Editing a nanobody against a TM0996/MTH895 family glutaredoxin-like protein

The target was a bacterial glutaredoxin-like protein of the TM0996/MTH895 family.

Target sequence: MEIKVLGPGCARCRQLEKDVRNLLGEINVATDLEKIEDMNEFAEYNVVVTPALVINGQVKMAGKVPTKGQLKEWIEEAANG

Starting nanobody, numbered sequentially along the chain: QVQLVESGGGLVQAGGSLRLSCAASGRTSDIIAMGWFRQAQGKEREFVATIRWEDGYAYYTNSVKGRFTISRDDATNTVYLQMNSLKPEDTAIYYCAAMSVTLDSSSGKERYPTYWGQGTQVTVSS

Predicted complex (target, then binder):
């Protein structure tokens, strides 16, 4: 399972990163969270707005911060698949 | 389901100005951001500027800050890139991009498709 947070360090980007790290700790999922801060890399993920959450190469949300319930659902779904 | 039509590219002398336009058509109500990327010959495509549709917040790459301005017209679903103080290193194909959000009825999940224009050449001569 690959989890990537795309963003140049804006407030919404930092909140998303914090929420993902906290959730991974709560559910004891051992996976790497990668931060992508270089906006030039965003085209590789077909992302043009920040923040963006990408799990296993799929954009789950862009332009806003998901709820913790949404994050949990997506991470558990990816971990079980 | 979103078509992007770019215009405004061309040849200009260093220090000059150009204004790029990109008009979106189709399912434009789902657009959450539009922006510009560029690709110089022999280089990877690079970010130039984007504008978030929700609040009009704009992001710029460092090399264009103070020279380029992205703006939008909500009524026509058009984004503009005003390029001032152009330099030869700004020479590239400029691509318009749009990101949308849609609901996939078969899965009930949101999708975030990205659409790209065909590009418009900007050439800055010394």
């Amino acid at each position: 399972m690959e989890i990537k947070v795309l963003g140049p360090g804006c407030a919404r980007c930092r909140q998303l990163e914090k929420d993902v790290r906290n959730l991974l700790g709560e559910i004891n999922v051992a996976t790497d969270l990668e931060k992508i801060e270089d906006m030039n890399e965003f085209a590789e993920y077909n992302v043009v707005v920040t923040p963006a959450l990408v799990i296993n190469g799929q954009v789950k949300m862009a332009g806003k911060v998901p709820t913790k319930g949404q994050l949990k659902e997506w991470i558990e779904e990816a971990a079980n698949g | 389901q979103v078509q992007l039509v770019e215009s405004g590219g061309g040849l200009v002398q260093a220090g000059g100005s150009l204004r790029l336009s990109c008009a979106a058509s189709g399912r434009t109500s789902d657009i959450i951001a539009m922006g510009w990327f560029r690709q110089a010959q022999g280089k990877e495509r690079e970010f130039v500027a984007t504008i978030r549709w929700e609040d009009g917040y704009a992001y710029y790459t460092n090399s264009v800050k103070g020279r380029f301005t992205i703006s939008r017209d909500d009524a026509t679903n058009t984004v503009y890139l005003q390029m001032n103080s152009l330099k030869p290193e700004d020479t590239a194909i400029y691509y318009c991009a749009a990101m949308s959000v849609t609901l996939d009825s078969s899965s009930g999940k949101e999708r975030y498709p990205t659409y790209w224009g065909q590009g418009t050449q900007v050439t800055v001569s010394s």

All structures and binding outcomes here are computer predictions, not measurements.

Round 1. Y59F removed the hydroxyl from a CDR2 tyrosine that lay against the target's Pro8 and Met39. Computed binding was essentially unchanged, and the starting nanobody remained the working design. The phenylalanine kept Pro8 and traded Met39 for Cys10, suggesting that the ring mattered more than its hydroxyl.

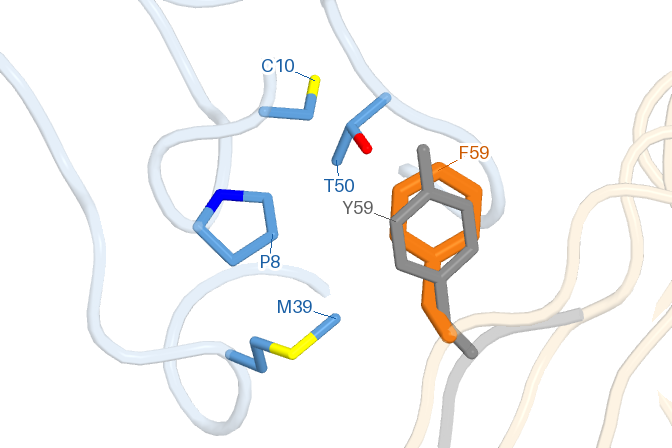
Y59F beside the target's Pro8, Cys10 and Met39, with the old side chain gray, the new one orange and target residues blue. Throughout, dashed lines are the polar contacts of just the one model drawn; the description keeps to bonds found in a majority of the models.

Round 2. A97L enlarged a CDR3 alanine that only grazed the target's Val48. The predicted effect was neutral, so the edit was dropped. Leucine did rest on Val48, but the binder's Tyr112 lost the target's Lys60, and its Thr114 lost a hydrogen bond to the backbone of target Asn46. Gain and losses may have cancelled.

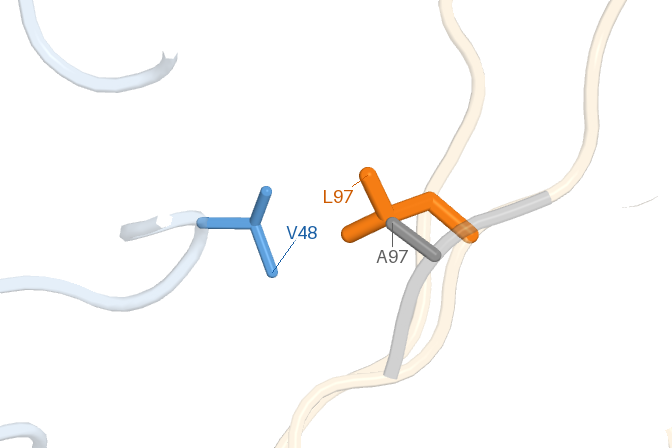
A97L next to the target's Val48.

Round 3. M99Q replaced a CDR3 methionine that sat on the target's Val47 and Val48. The modelled interaction got stronger, and this became the working design. Gln99 hydrogen-bonded to the Val48 backbone and leaned on target Val49, although the binder's Ile32 and Tyr112 each gave up a contact. Even a valine-rich loop exposes polar backbone groups, and the amide probably satisfied one as methionine could not.

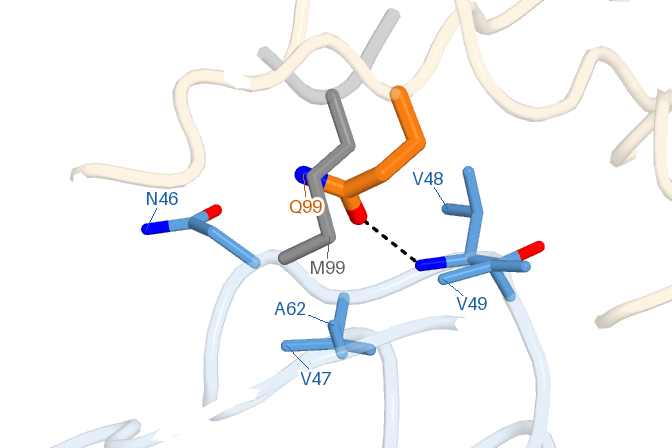
M99Q with the target's Asn46 to Val49 and Ala62.

Round 4. I32M+Y57I changed a CDR1 isoleucine that brushed the target's Val49 and Ala62, and a CDR2 tyrosine that rested on its Cys10. Computed binding went down, and neither edit was kept. Met32 reached the target's Gly63 and Lys64, while Ile57 found no stable partner. Losing the ring on Cys10 was a plausible cause, but the two edits could not be separated.

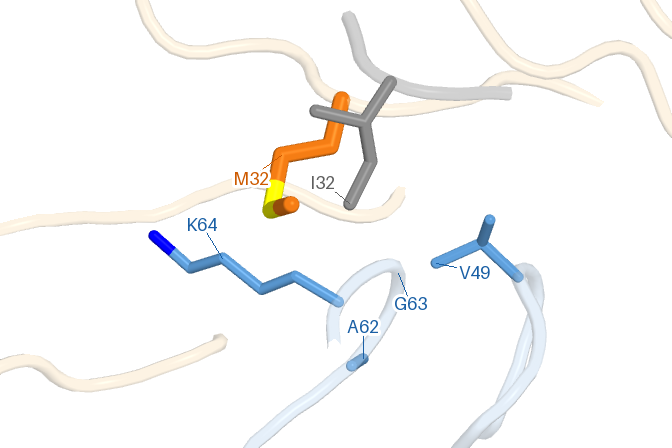
I32M near the target's Val49, Ala62, Gly63 and Lys64.

Round 5. T114V altered a CDR3 threonine that touched the target's Asn46 and Val48 and hydrogen-bonded to the Asn46 backbone. Predicted binding held level, and the working design stood. The similarly shaped valine still touched both residues but could not form the hydrogen bond. The binder's Gln99 now bonded to that backbone, perhaps compensating.

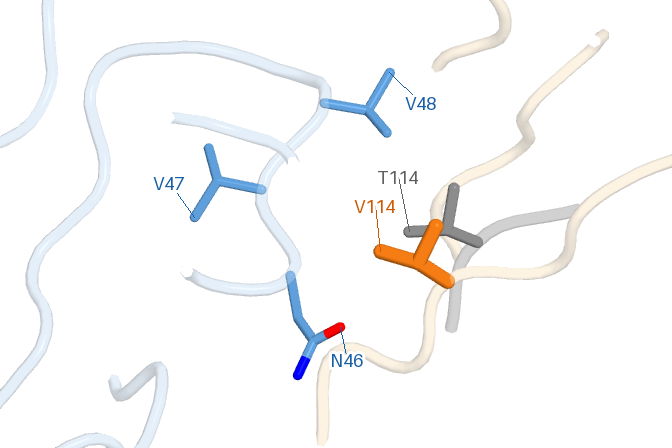
T114V against the target's Asn46, Val47 and Val48.

Round 6. Q99Y put an aromatic ring in place of the glutamine that bonded to the target's Val48 backbone and touched Val49. This was a far poorer predicted binder and was discarded. No reliable binding arrangement emerged, so its contacts could not be read. Slender, flexible methionine and glutamine had both fitted here, and tyrosine was probably too bulky and rigid.

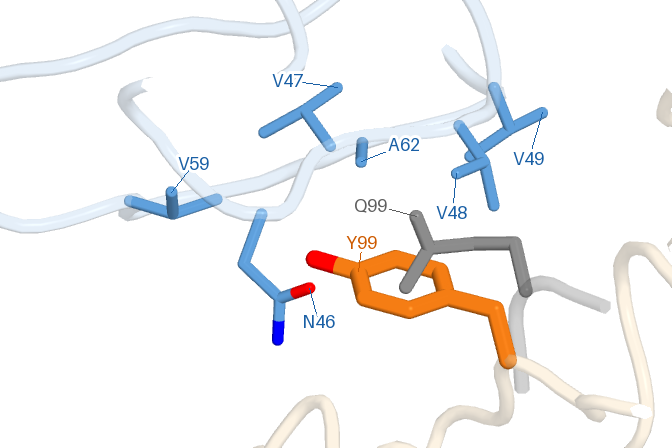
Q99Y among the target's Asn46 to Val49, Val59 and Ala62.

Round 7. K109R exchanged positive side chains in CDR3, where the lysine made only marginal contact with the target's Glu77. The modelled interaction was about as strong as before, and the lysine stayed. Arginine made no lasting contact, so this peripheral charge pair seemed to contribute little.

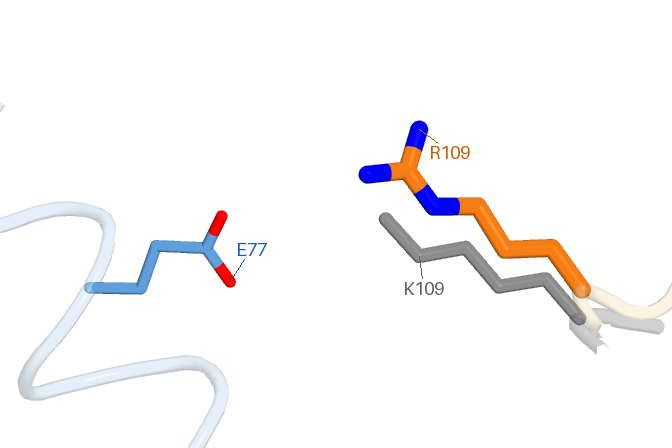
K109R and the target's Glu77.

Round 8. E54D shortened a CDR2 glutamate that formed a salt bridge with the target's Arg12. Computed binding went up, and the edit joined the working design. Aspartate made the same salt bridge, so the contacts did not explain the gain. A shorter side chain may simply have had less freedom to lose on pairing.

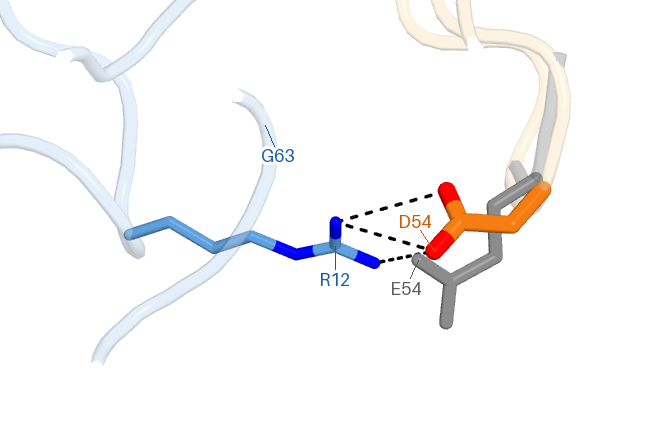
E54D with the target's Arg12 and Gly63.

Round 9. E110A+T114V combined two CDR3 edits. Glu110 had skimmed the target's Met61 and Lys64, while Thr114 touched its Asn46 and Val48 and bonded to the Asn46 backbone. The predicted effect was positive, and both were carried forward. Ala110 had no consistent target contact, Val114 stayed on Asn46 and Val48, and the binder's Gln99 gained an Asn46 backbone bond and contact with Val48. T114V alone had been neutral on an earlier design and E110A was never tried alone, so the gain could be credited only to the pair.

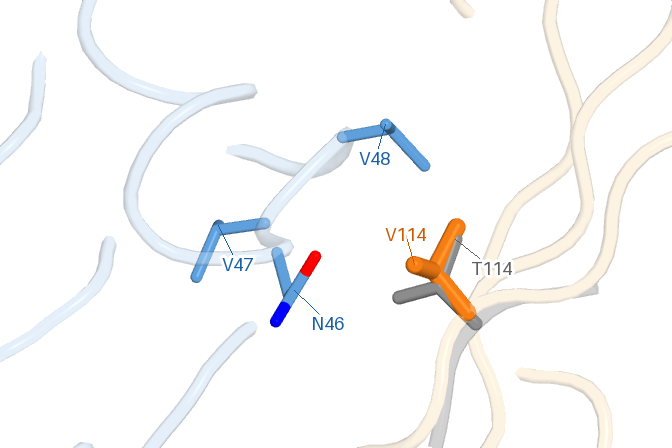
T114V, one of this round's two edits, beside the target's Asn46, Val47 and Val48.

Round 10. R52Y replaced a CDR2 arginine that lay against the target's Arg12, Val49 and Gly63 and hydrogen-bonded to the backbone of target Thr50, despite the like charge of Arg12. The modelled interaction got much weaker, and the arginine was retained. Tyrosine kept the hydrogen bond and the Arg12 and Val49 contacts, but lost Gly63. The binder's Asp54 also lost its salt bridge to Arg12, and its Tyr57 left target Cys10. Arg52 probably helped to position these CDR2 neighbours, outweighing any repulsion.

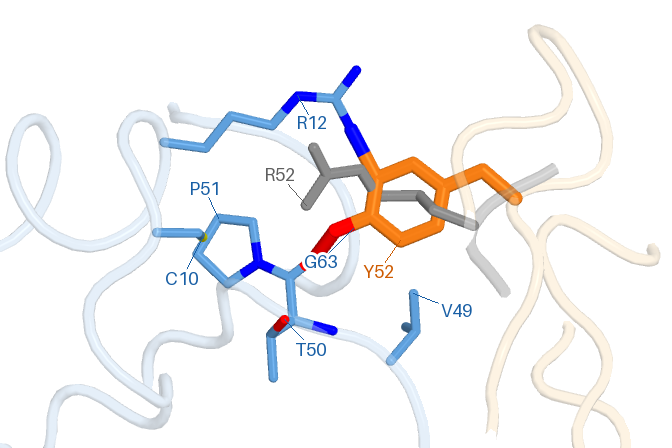
R52Y surrounded by the target's Cys10, Arg12, Val49, Thr50 and Gly63.

Round 11. Y57V shrank the CDR2 tyrosine that rested on the target's Cys10. Computed binding fell sharply, leaving the working design as it was. Valine, like isoleucine earlier, made no persistent contact. The binder's Arg52 came off the target's Arg12 and Val49, and the Asp54 salt bridge disappeared. Short branched side chains apparently could not reach Cys10, and the ring may also have braced the loop.

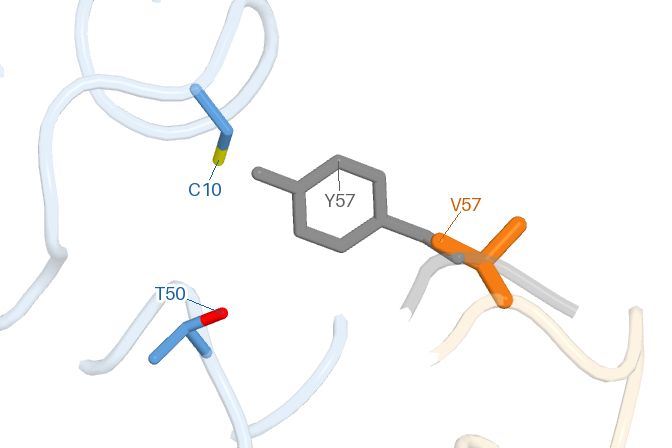
Y57V near the target's Cys10 and Thr50.

Round 12. R52L+Q99V put aliphatic side chains at two hydrogen-bonding positions. Arg52 had bonded to the target's backbone at Thr50, and Gln99 at Asn46 and Val48, and both touched its Val49. The predicted effect was strongly negative, and the pair was rejected. The nanobody could not be placed with confidence. Neither new side chain could make those bonds, a likely cause, though each edit's share was unknown.

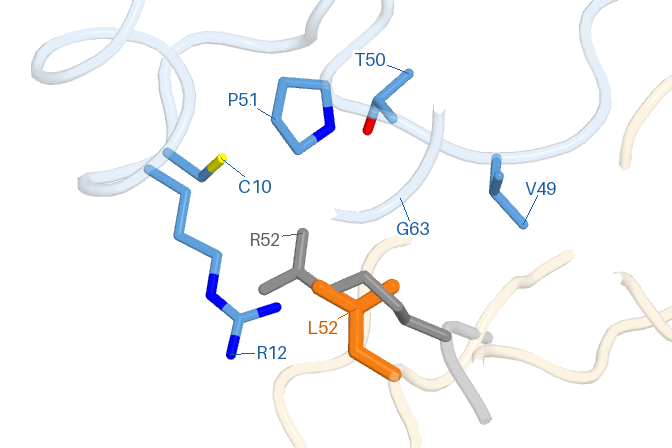
R52L, one of this round's two edits, with the target's Arg12, Val49, Thr50 and Gly63.

Round 13. R52Y+Q99M changed the same two residues, the binder's links to the target backbone at Thr50, Asn46 and Val48. The result was a much poorer predicted binder, again with no trustworthy arrangement, and it was not kept. R52Y had been very costly alone, and methionine had been inferior to glutamine at position 99, so both probably contributed.

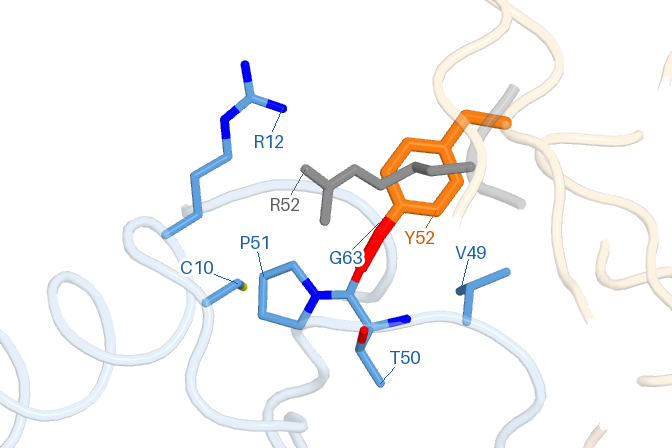
R52Y, made here alongside Q99M, with the target's Arg12, Val49, Thr50 and Gly63.

Round 14. A33K introduced a long, charged side chain in CDR1, where alanine sat against the target's Val49. Computed binding dropped steeply, and the alanine stayed. No dependable complex was predicted. Lysine likely lacked both room and a partner for its charge on this hydrophobic surface.

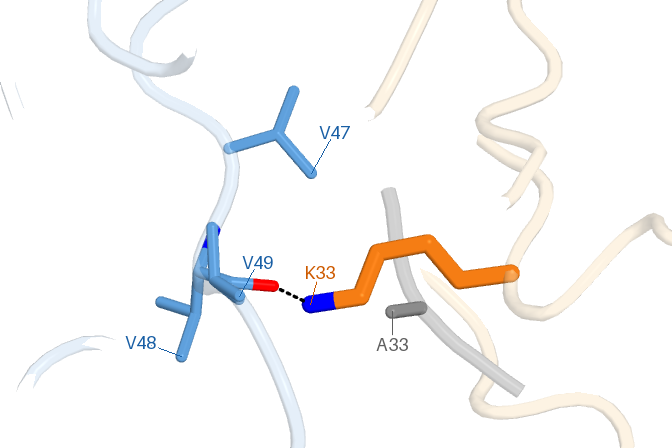
A33K facing the target's Val47, Val48 and Val49.

Round 15. A98G removed the methyl group from a CDR3 alanine in faint contact with the target's Val48. The predicted effect was negligible, and the edit was not adopted. Glycine was just as distant a neighbour of Val48, so the methyl seemed to add little to the interface.

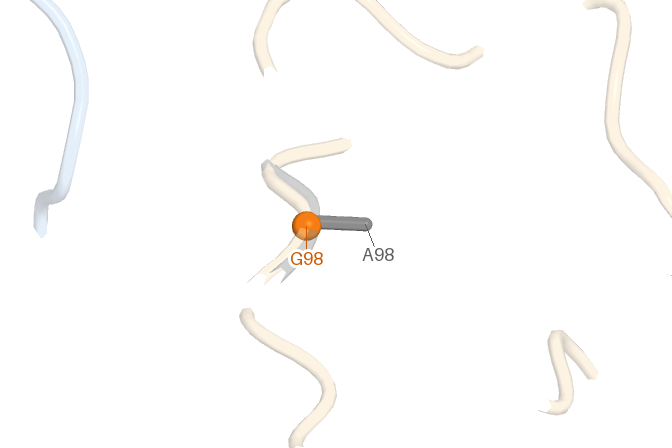
A98G, with no target residue close enough to be drawn.

Round 16. R52F substituted phenylalanine for the arginine that touched the target's Arg12, Val49 and Gly63 and bonded to its Thr50 backbone. The modelled interaction weakened greatly, and the working design was unchanged. Phe52 kept only Gly63, and the binder again lost the Asp54 salt bridge and Tyr57's contact with Cys10. Since tyrosine had kept the hydrogen bond and also fared badly, arginine's reach and charge probably mattered beyond that bond.

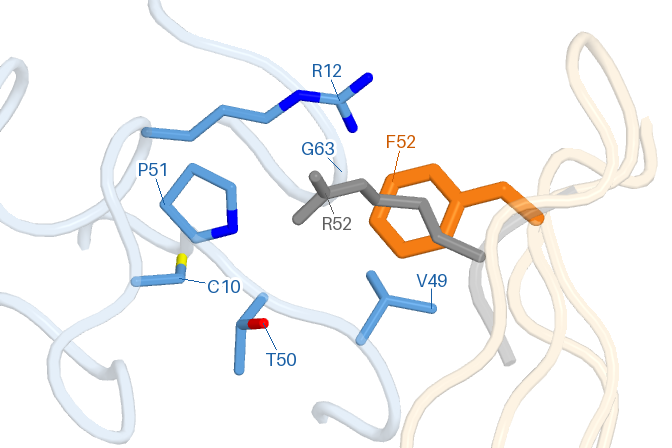
R52F among the target's Cys10, Arg12, Val49, Thr50 and Gly63.

The best design was the one from round 9, carrying E54D+M99Q+E110A+T114V. It was a far better predicted binder than the starting nanobody, with a confidently modelled interface.

Final sequence: QVQLVESGGGLVQAGGSLRLSCAASGRTSDIIAMGWFRQAQGKEREFVATIRWDDGYAYYTNSVKGRFTISRDDATNTVYLQMNSLKPEDTAIYYCAAQSVTLDSSSGKARYPVYWGQGTQVTVSS

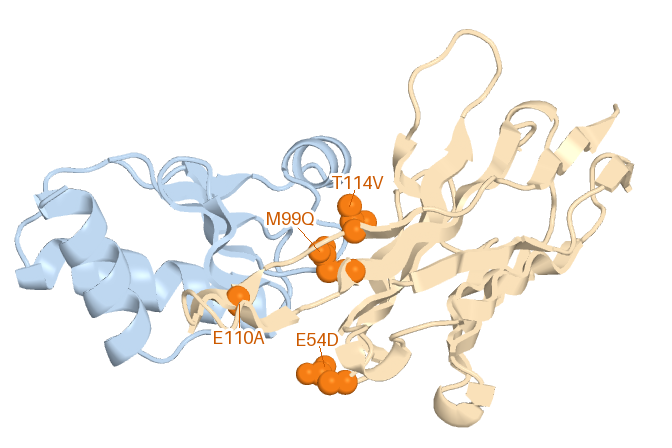
The whole final complex, with the target pale blue, the binder pale orange and side chains that differ from the start as orange spheres.

The predictions favor a binder that covers the target's Asn46 to Thr50 loop with hydrophobic contacts while hydrogen-bonding to its backbone. On the binder, that means a slender amide at 99, arginine at 52 and a small residue at 33, with valine at 114 alongside alanine at 110. The target's Arg12 is best met by aspartate at 54, joined in the final model by the binder's Asp55, while its Cys10 and Pro8 suit aromatic rings at 57 and 59.

The binder's Thr50 adds a bond to the target's Val48 backbone, and its Phe37, Phe47 and Tyr112 cover the target's Ala43, Met39 and Val59 to Ala62 strand, respectively, though none of these was varied. The edits tried at 97, 98 and 109 made little predicted difference. The predictions argue against a ring at 52 or 99, a long charged side chain at 33 and short branched residues at 57.